The target is a bacterial ATP synthase F1 complex delta/epsilon subunit N-terminal domain-containing protein.

Target sequence: MFGNGKNDSKVESFQLKILSPDKKYFDGEAISVSATNQHGPFDVLAEHTNFFSLLSSGVMVVKTSGGDLPIPMKTGIIKVANHQVIAFVNI

Starting nanobody sequence, numbered sequentially rather than by an antibody scheme: QVQLQESGGGLVQAGGSLRLSCAASGSTSGIFLTGWYRQAPGKEREFVAGIFDVGGTLYADSVKGRFTISRDNAKNTVYLQMNSLKPEDTAVYYCAVLYLDDSTNFGDIDPDFFYWGQGTQVTVSS

In silico complex, binder last:
Amino acid sequence: MFGNGKNDSKVESFQLKILSPDKKYFDGEAISVSATNQHGPFDVLAEHTNFFSLLSSGVMVVKTSGGDLPIPMKTGIIKVANHQVIAFVNI
Amino acid sequence: QVQLQESGGGLVQAGGSLRLSCAASGSTSGIFLTGWYRQAPGKEREFVAGIFDVGGTLYADSVKGRFTISRDNAKNTVYLQMNSLKPEDTAVYYCAVLYLDDSTNFGDIDPDFFYWGQGTQVTVSS
């Protein structure tokens, strides 16, 4: 739906929230988020379909227009729906 | 809002078993995750086990193989079967739920979306 046929639409973003029961680690627009599950590393982008996964311990990397933000985490989950992404870490 | 009632705690000797229950009442629609957490005196609260509305489970490494989480949907109750108990399992155990359904705007979610019970004491003697 978005973008012009003539111009590159290079930056699509999505709303991303990353939190634990105790604090909020990220709340804003992201270009991508990288994480790891039982099958290995994966990326979520703006056009990602609905998705749910348990997360392995590691570092989530949030790519934003202002740079990359690493977020160390242990147990966690990620859910993608309606162009929004939420992750619960250290649950 | 949801109300959570934990039960089943008590005093047990090492090697023994207990079964905790978390009965949910009130607004139970939209519960995405029900989890058990525990807190020993002077320590931070830690995750123990969780069960998702879609049926998946998640366990802390310290309890894998000894604890089992399950759910009885007819009773709106989540259970934690604790076998092979050790003195280091001594803690107050809390049930908590997280609401998340298809109508939830993720922008509205914050840590206060976790709703907590009052806790039940588990004491494991050596």
């Amino acid at each position: 739906m978005f973008g012009n046929g003539k111009n590159d639409s290079k930056v699509e973003s999505f709303q991303l929230k990353i939190l634990s029961p105790d604090k909020k680690y990220f709340d804003g627009e992201a270009i991508s988020v990288s994480a790891t599950n039982q099958h290995g590393p994966f990326d979520v982008l703006a056009e990602h379909t609905n998705f749910f996964s348990l997360l392995s311990s590691g570092v989530m990397v949030v790519k934003t227009s202002g740079g990359d933000l690493p977020i160390p985490m242990k147990t966690g989950i990620i859910k993608v729906a309606n162009h929004q992404v939420i992750a619960f870490v250290n649950i | 809002q949801v109300q959570l009632q934990e039960s089943g705690g008590g005093l047990v000797q090492a090697g023994g078993s207990l079964r905790l229950s978390c009965a949910a009442s009130g607004s139970t629609s939209g519960i995405f995750l029900t989890g058990w957490y525990r807190q020993a005196p002077g320590k931070e609260r830690e995750f123990v086990a969780g069960i998702f509305d879609v049926g998946g489970t998640l366990y802390a490494d310290s309890v894998k193989g000894r604890f089992t989480i399950s759910r009885d949907n007819a009773k709106n109750t989540v259970y934690l079967q604790m076998n092979s108990l050790k003195p280091e399992d001594t803690a107050v155990y809390y049930c908590a739920v997280l609401y998340l359904d298809d109508s939830t705007n993720f922008g509205d979610i914050d840590p206060d979306f976790f709703y907590w019970g009052q806790g039940t004491q588990v004491t494991v003697s050596s």

All structures and binding effects here are inferred by computation, not measured.

## Step 1: p.Leu98Ile, p.Asn105Glu, p.Phe114Thr

This CDR3 variant's predicted affinity, compared with that of the starting design, is far lower. Originally, binder Leu98 and Phe114 both rest on target Phe88, Phe114 also covers target Pro21, and Asn105 grazes target Gln84. The variant cannot be placed reliably. Lost hydrophobic packing is a plausible cause, but no single mutation can be blamed.

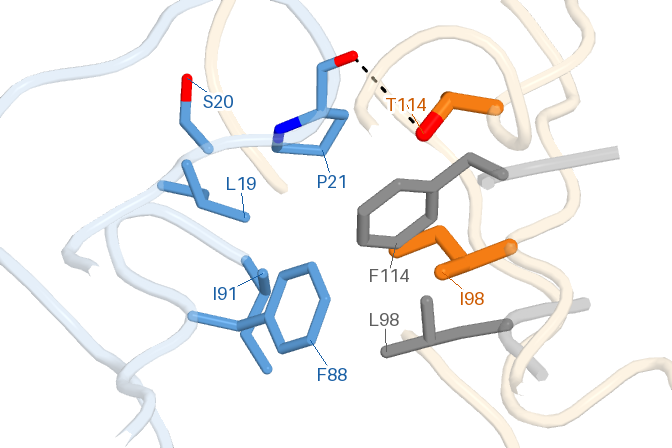
Mutations p.Phe114Thr and p.Leu98Ile near target Pro21 and Phe88, with old side chains gray, new ones orange and target residues blue. These views use one predicted model apiece and draw its polar contacts as dashes; the discussion ignores those that don't recur across predictions.

## Step 2: p.Gly107Ser

Relative to the starting design, p.Gly107Ser leaves the predicted association about the same and is not kept. Either residue at this CDR3 position hydrogen-bonds to target Lys17 through its backbone, which may explain why a small side chain changes little.

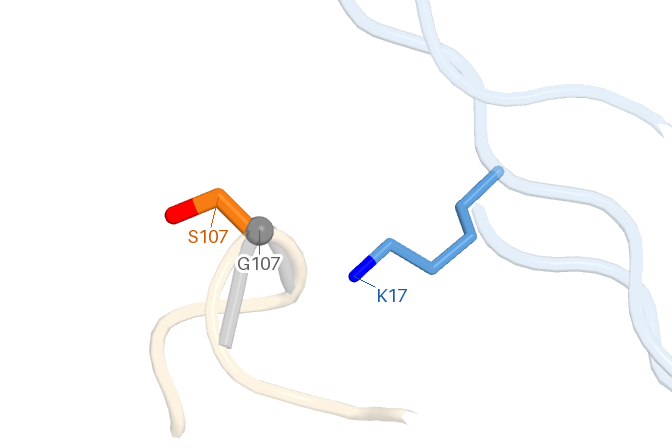
Mutation p.Gly107Ser beside target Lys17.

## Step 3: p.Phe114Trp

In the binder, p.Phe114Trp produces looser predicted binding than the starting design. Phenylalanine fits against target Pro21 and Phe88, whereas the tryptophan variant finds no dependable position. The larger ring may not fit this patch.

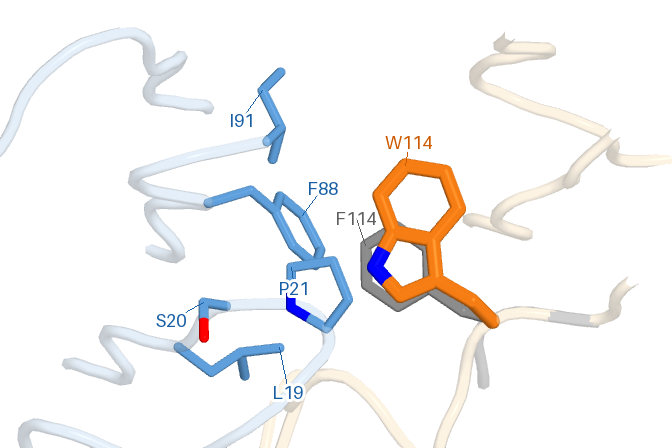
Mutation p.Phe114Trp, overlaid on the earlier pose, near target Pro21, Phe88 and Ile91.

## Step 4: p.Ile109Val

The p.Ile109Val variant's predicted affinity is higher than the starting design's, making it the best design so far. In CDR3, valine keeps isoleucine's backbone hydrogen bond to target Lys17 and its packing against target Ile86 and Phe88.

Elsewhere, binder Tyr37 gains a hydrogen bond to the backbone of target Ile91, while binder Phe47 and Pro111 reach target Thr75 and Leu19, respectively. Trimming one carbon may let the whole binder settle better.

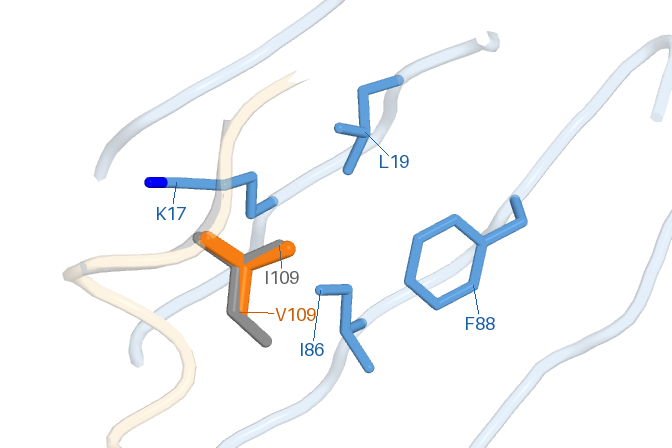
Mutation p.Ile109Val among target Lys17, Leu19, Ile86 and Phe88.

## Step 5: p.Leu58Gly, p.Leu98Arg, p.Asp108Leu

Relative to the best design so far, these mutations greatly weaken the predicted association. Beforehand, CDR2 Leu58 lies against target Thr75, Gly76 and Ile91, while CDR3 Leu98 meets target Phe88 and Asp108 brushes target Lys17. No reliable complex emerges afterwards. Removing a packing side chain or putting charge on a hydrophobic patch could each contribute.

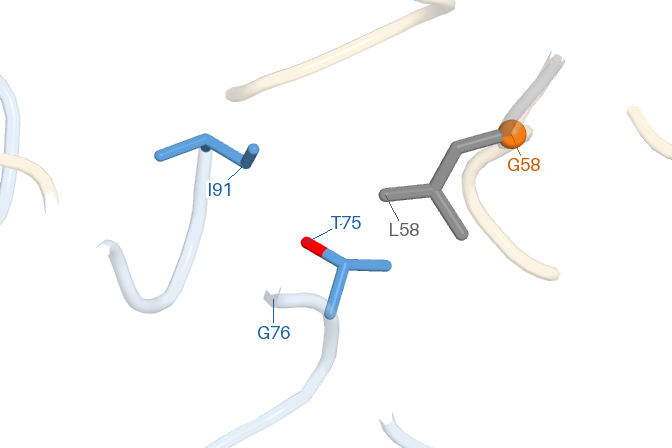
Mutation p.Leu58Gly, overlaid on the earlier pose, near target Thr75, Gly76 and Ile91.

## Step 6: p.Phe106Asp

Compared with the best design so far, p.Phe106Asp produces much looser predicted binding. The ring of CDR3 Phe106 spreads over target Lys79, Ala81, Gln84, Val85 and Ile86. Short, charged aspartate probably cannot cover this strand surface, and the variant's placement is uncertain.

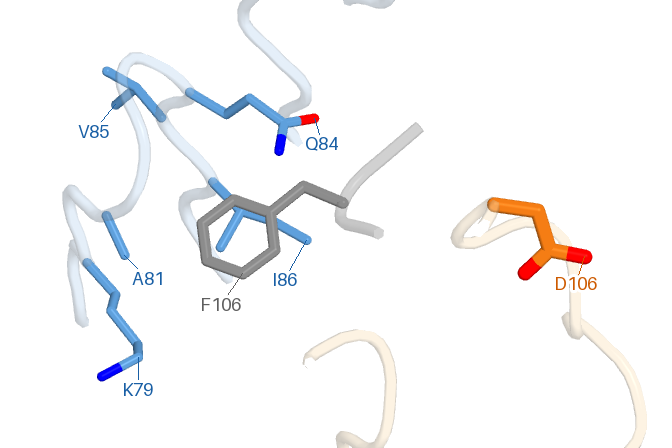
Mutation p.Phe106Asp, overlaid on the earlier pose, near target Lys79, Gln84 and Ile86.

## Step 7: p.Phe114Tyr

The p.Phe114Tyr variant's predicted affinity is far below that of the best design so far. Adding only a hydroxyl to the ring on target Pro21 and Phe88 leaves no trustworthy pose. The site may lack either room or a hydrogen-bond partner for that group.

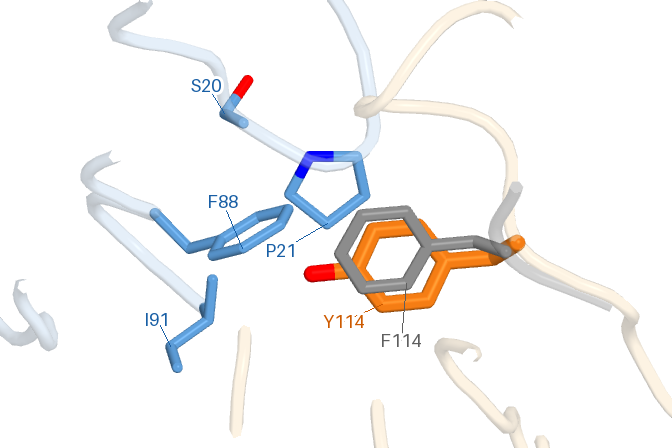
Mutation p.Phe114Tyr, overlaid on the earlier pose, near target Pro21 and Phe88.

## Step 8: p.Phe106Met, p.Val109Ile, p.Phe114Glu

Relative to the best design so far, this combination sharply weakens the modelled association. It reverses step 4 and removes the rings covering target Ile86, Pro21 and Phe88. The variant has no settled binding position, and the three effects cannot be separated.

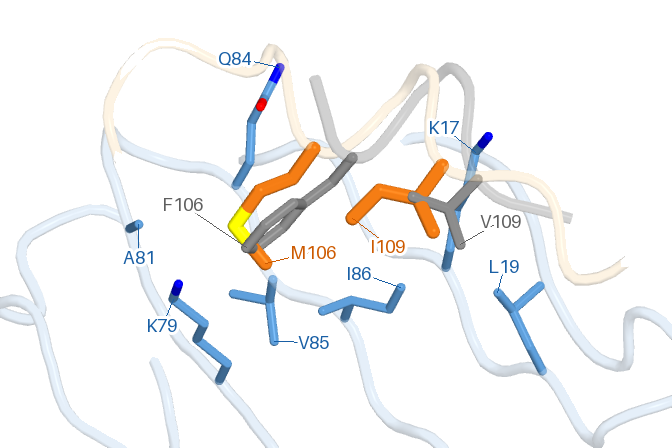
Mutations p.Phe106Met and p.Val109Ile near target Lys17, Gln84 and Ile86.

## Step 9: p.Asp108Tyr

In the binder, p.Asp108Tyr produces far looser predicted binding than the best design so far. CDR3 Asp108 only skims target Lys17, yet the tyrosine variant cannot be positioned with confidence. The contacts do not explain so large a loss.

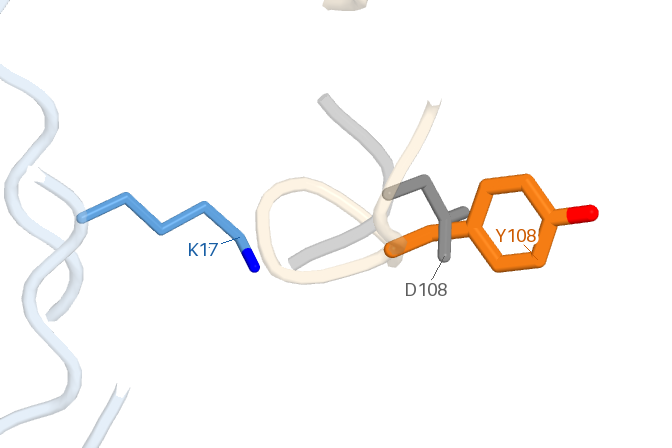
Mutation p.Asp108Tyr beside target Lys17.

## Step 10: p.Thr28Ile, p.Val109Leu, p.Phe113Asn

This variant's computed affinity is lower than that of the best design so far. Binder positions 28 (CDR1) and 113 (CDR3) make no lasting target contact before or after. Leu109 retains target Lys17 and Ile86 but loses Phe88, and binder Leu100, Phe106 and Pro111 also lose some packing. Leucine's shape may unsettle CDR3, though the other mutations could act indirectly.

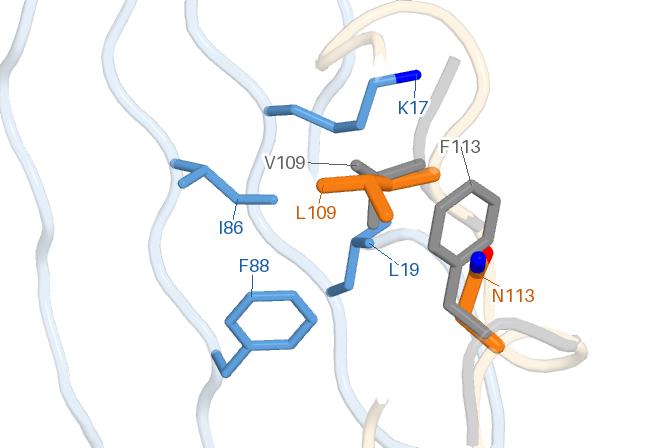
Mutations p.Val109Leu and p.Phe113Asn with target Lys17, Ile86 and Phe88.

## Step 11: p.Ser103Asp, p.Phe106Tyr, p.Asp110Glu

Relative to the best design so far, these CDR3 mutations strengthen the predicted association, and all are carried forward. Where binder Asp110 merely grazes target Leu19, the longer Glu110 forms salt bridges with target Lys17 and Lys24, although it also approaches the negative target Asp27.

Binder Tyr106 keeps packing against target Gln84, Val85 and Ile86, leaves Lys79 and Ala81, and switches its backbone hydrogen bond from Lys17 to Gln84. Binder position 103 stays out of steady contact. The salt bridges may outweigh the losses here and at binder Tyr37, Leu100 and Pro111, but this step isolates no mutation.

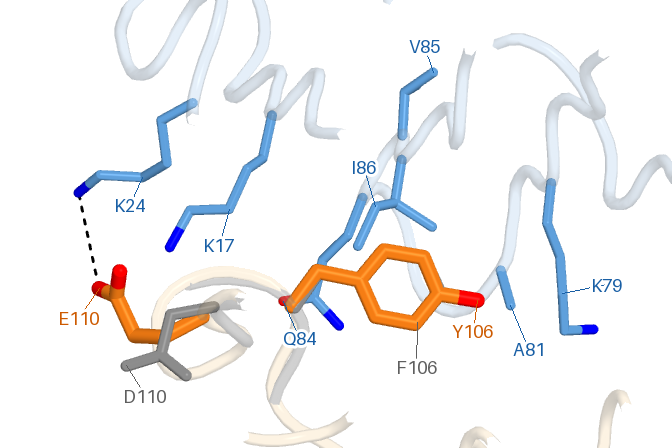
Mutations p.Phe106Tyr and p.Asp110Glu near target Lys17, Lys24, Gln84 and Ile86.

## Step 12: p.Phe114Asn

Compared with the best design so far, p.Phe114Asn produces much looser modelled binding. Small, polar asparagine gives up the packing on target Pro21 and Phe88. Binder Arg45 also loses its salt bridge to target Asp22, and binder Phe47 and Phe52 lose contacts, suggesting that Phe114 steadies the wider interface.

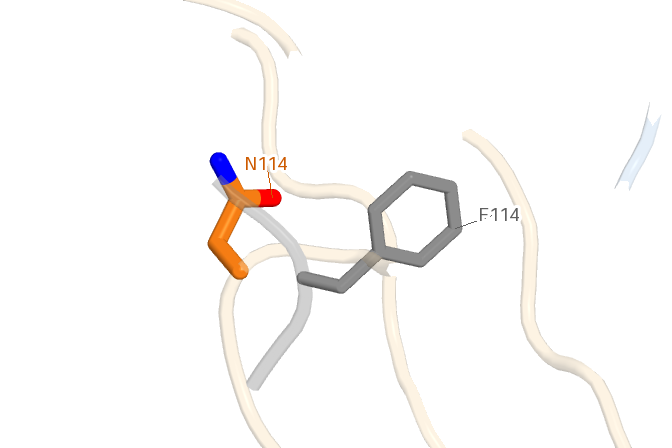
Mutation p.Phe114Asn, with the earlier binder overlaid on the new pose.

## Step 13: p.Asn105Asp

The p.Asn105Asp variant's predicted affinity is about the same as that of the best design so far, so it is not kept. A glancing contact with target Gln84 becomes a hydrogen bond, and binder Tyr106 reaches target Ala81. The cost of stripping water from aspartate may cancel these gains.

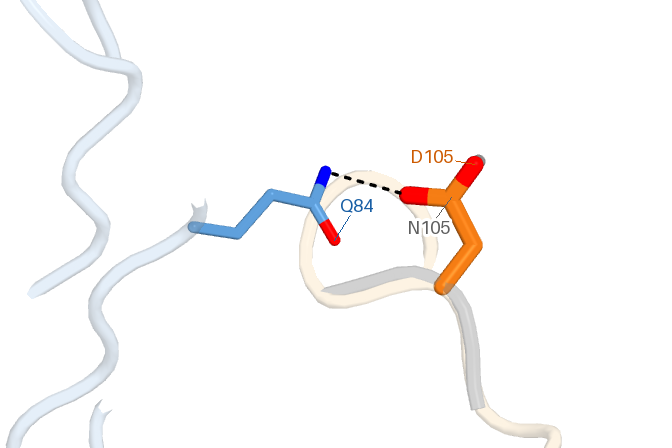
Mutation p.Asn105Asp beside target Gln84.

## Step 14: p.Phe32Lys, p.Tyr59Asn, p.Phe114Gln

Relative to the best design so far, these mutations greatly weaken the predicted association. Beforehand, CDR1 Phe32 sits against target Phe52, Ile77 and Lys79, and CDR2 Tyr59 brushes target Thr75. The variant yields no convincing complex. Lysine seems ill suited to a hydrophobic patch beside another lysine, but losing binder Phe114 could suffice.

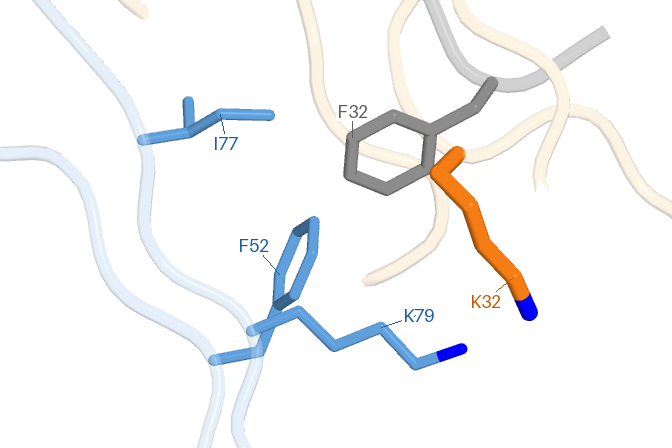
Mutation p.Phe32Lys near target Phe52, Ile77 and Lys79.

## Step 15: p.Leu33Tyr, p.Leu58Asn, p.Leu100Ile

Together, these mutations produce much tighter predicted binding than the best design so far, and all are kept. CDR1 Tyr33 packs against target Ile91, which leucine hardly reaches. CDR2 Asn58 trades leucine's packing on target Leu54, Gly76 and Ile91 for contact with Thr75 and hydrogen bonds to the Gly76 and Ile91 backbones. An amide suits exposed backbone because it can both donate and accept.

CDR3 Ile100 keeps target Lys79 and adds Phe88. Binder Tyr37 and Phe47 also engage target Asn90, and the backbone of binder Thr104 bonds to target Gln84. The credit belongs to the combination.

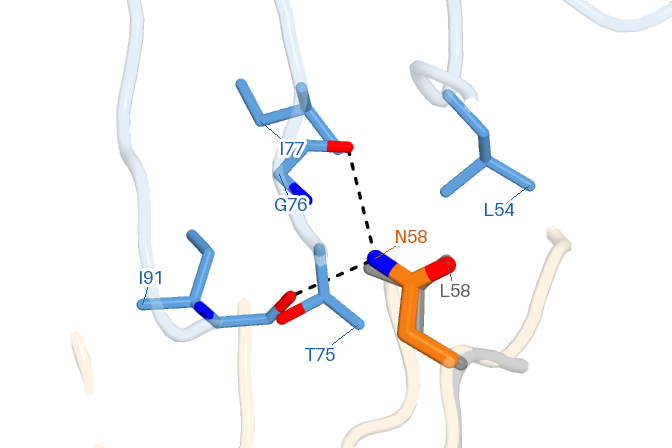
Mutation p.Leu58Asn near target Thr75, Gly76 and Ile91.

## Step 16: p.Tyr33His, p.Tyr106Arg, p.Phe114Val

This variant's predicted affinity is far lower than that of the best design so far. Binder His33 still meets target Ile91, but Arg106 loses tyrosine's hold on the target strands, and Val114 keeps target Pro21 while losing Phe88 and Ile91. The binder shifts, bringing its Phe113 onto target Ile86 and Phe88, which apparently cannot compensate.

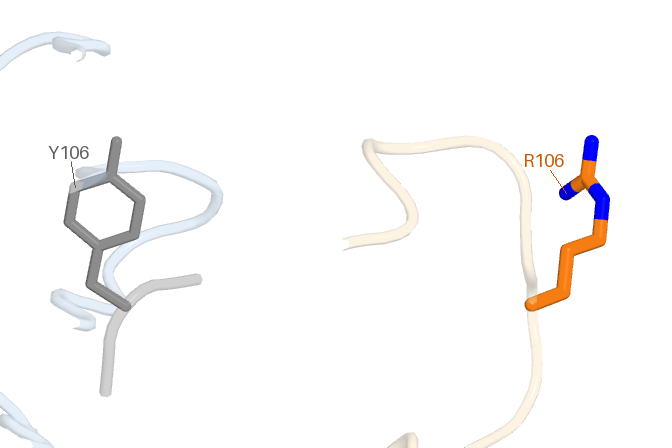
Mutation p.Tyr106Arg, with the earlier binder overlaid on the new pose.

## Step 17: p.Thr104Val

Relative to the best design so far, p.Thr104Val greatly weakens the computed association. This CDR3 residue's backbone hydrogen bond to target Gln84 fades to a light touch, and binder Tyr37 and Phe47 release target Asn90. Since valine is similar in size, threonine's hydroxyl may help shape the loop.

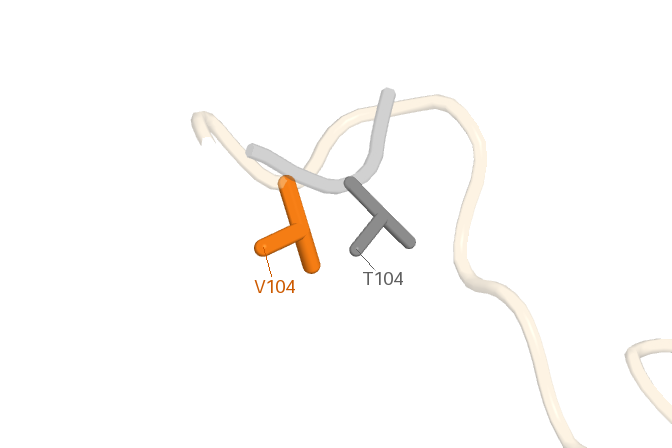
Mutation p.Thr104Val in the binder.

## Step 18: p.Glu110Ser

In the binder, p.Glu110Ser produces far looser predicted binding than the best design so far. Serine loses the salt bridges to target Lys17 and Lys24 and only grazes Leu19, while binder Thr104 and Pro111 also lose contacts. Because the original aspartate lacks these bridges too, both charge and reach probably matter.

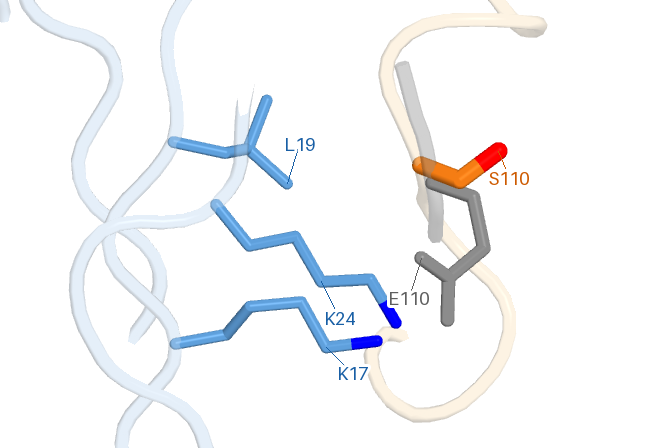
Mutation p.Glu110Ser near target Lys17, Leu19 and Lys24.

## The resulting design

The best design overall comes from step 15 and is predicted to bind far better than the start. It carries p.Leu33Tyr, p.Leu58Asn, p.Leu100Ile, p.Ser103Asp, p.Phe106Tyr, p.Ile109Val and p.Asp110Glu.

Final sequence: QVQLQESGGGLVQAGGSLRLSCAASGSTSGIFYTGWYRQAPGKEREFVAGIFDVGGTNYADSVKGRFTISRDNAKNTVYLQMNSLKPEDTAVYYCAVLYIDDDTNYGDVEPDFFYWGQGTQVTVSS

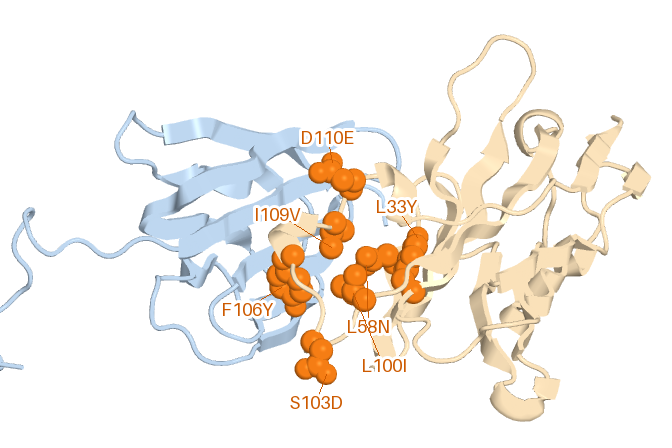
The final complex, with the target pale blue, the binder pale orange and the mutated side chains as orange spheres.

## What this target wants

The predictions favor closely fitted hydrophobic side chains: binder Phe114 on target Pro21, Phe88 and Ile91, binder Val109 on target Ile86 and Phe88, and an aromatic ring at binder position 106 across target Gln84 to Ile86. Binder Phe32 and Phe52 cover target Phe52 and Ile77, though neither is tested alone.

Around this core, they favor a long acidic side chain at binder position 110 for target Lys17 and Lys24, threonine at binder position 104, and binder Tyr33, Asn58 and Ile100 as a set. They argue against replacing binder Phe114, even with another aromatic residue, and against charge at 106, tyrosine at 108, valine at 104 or serine at 110.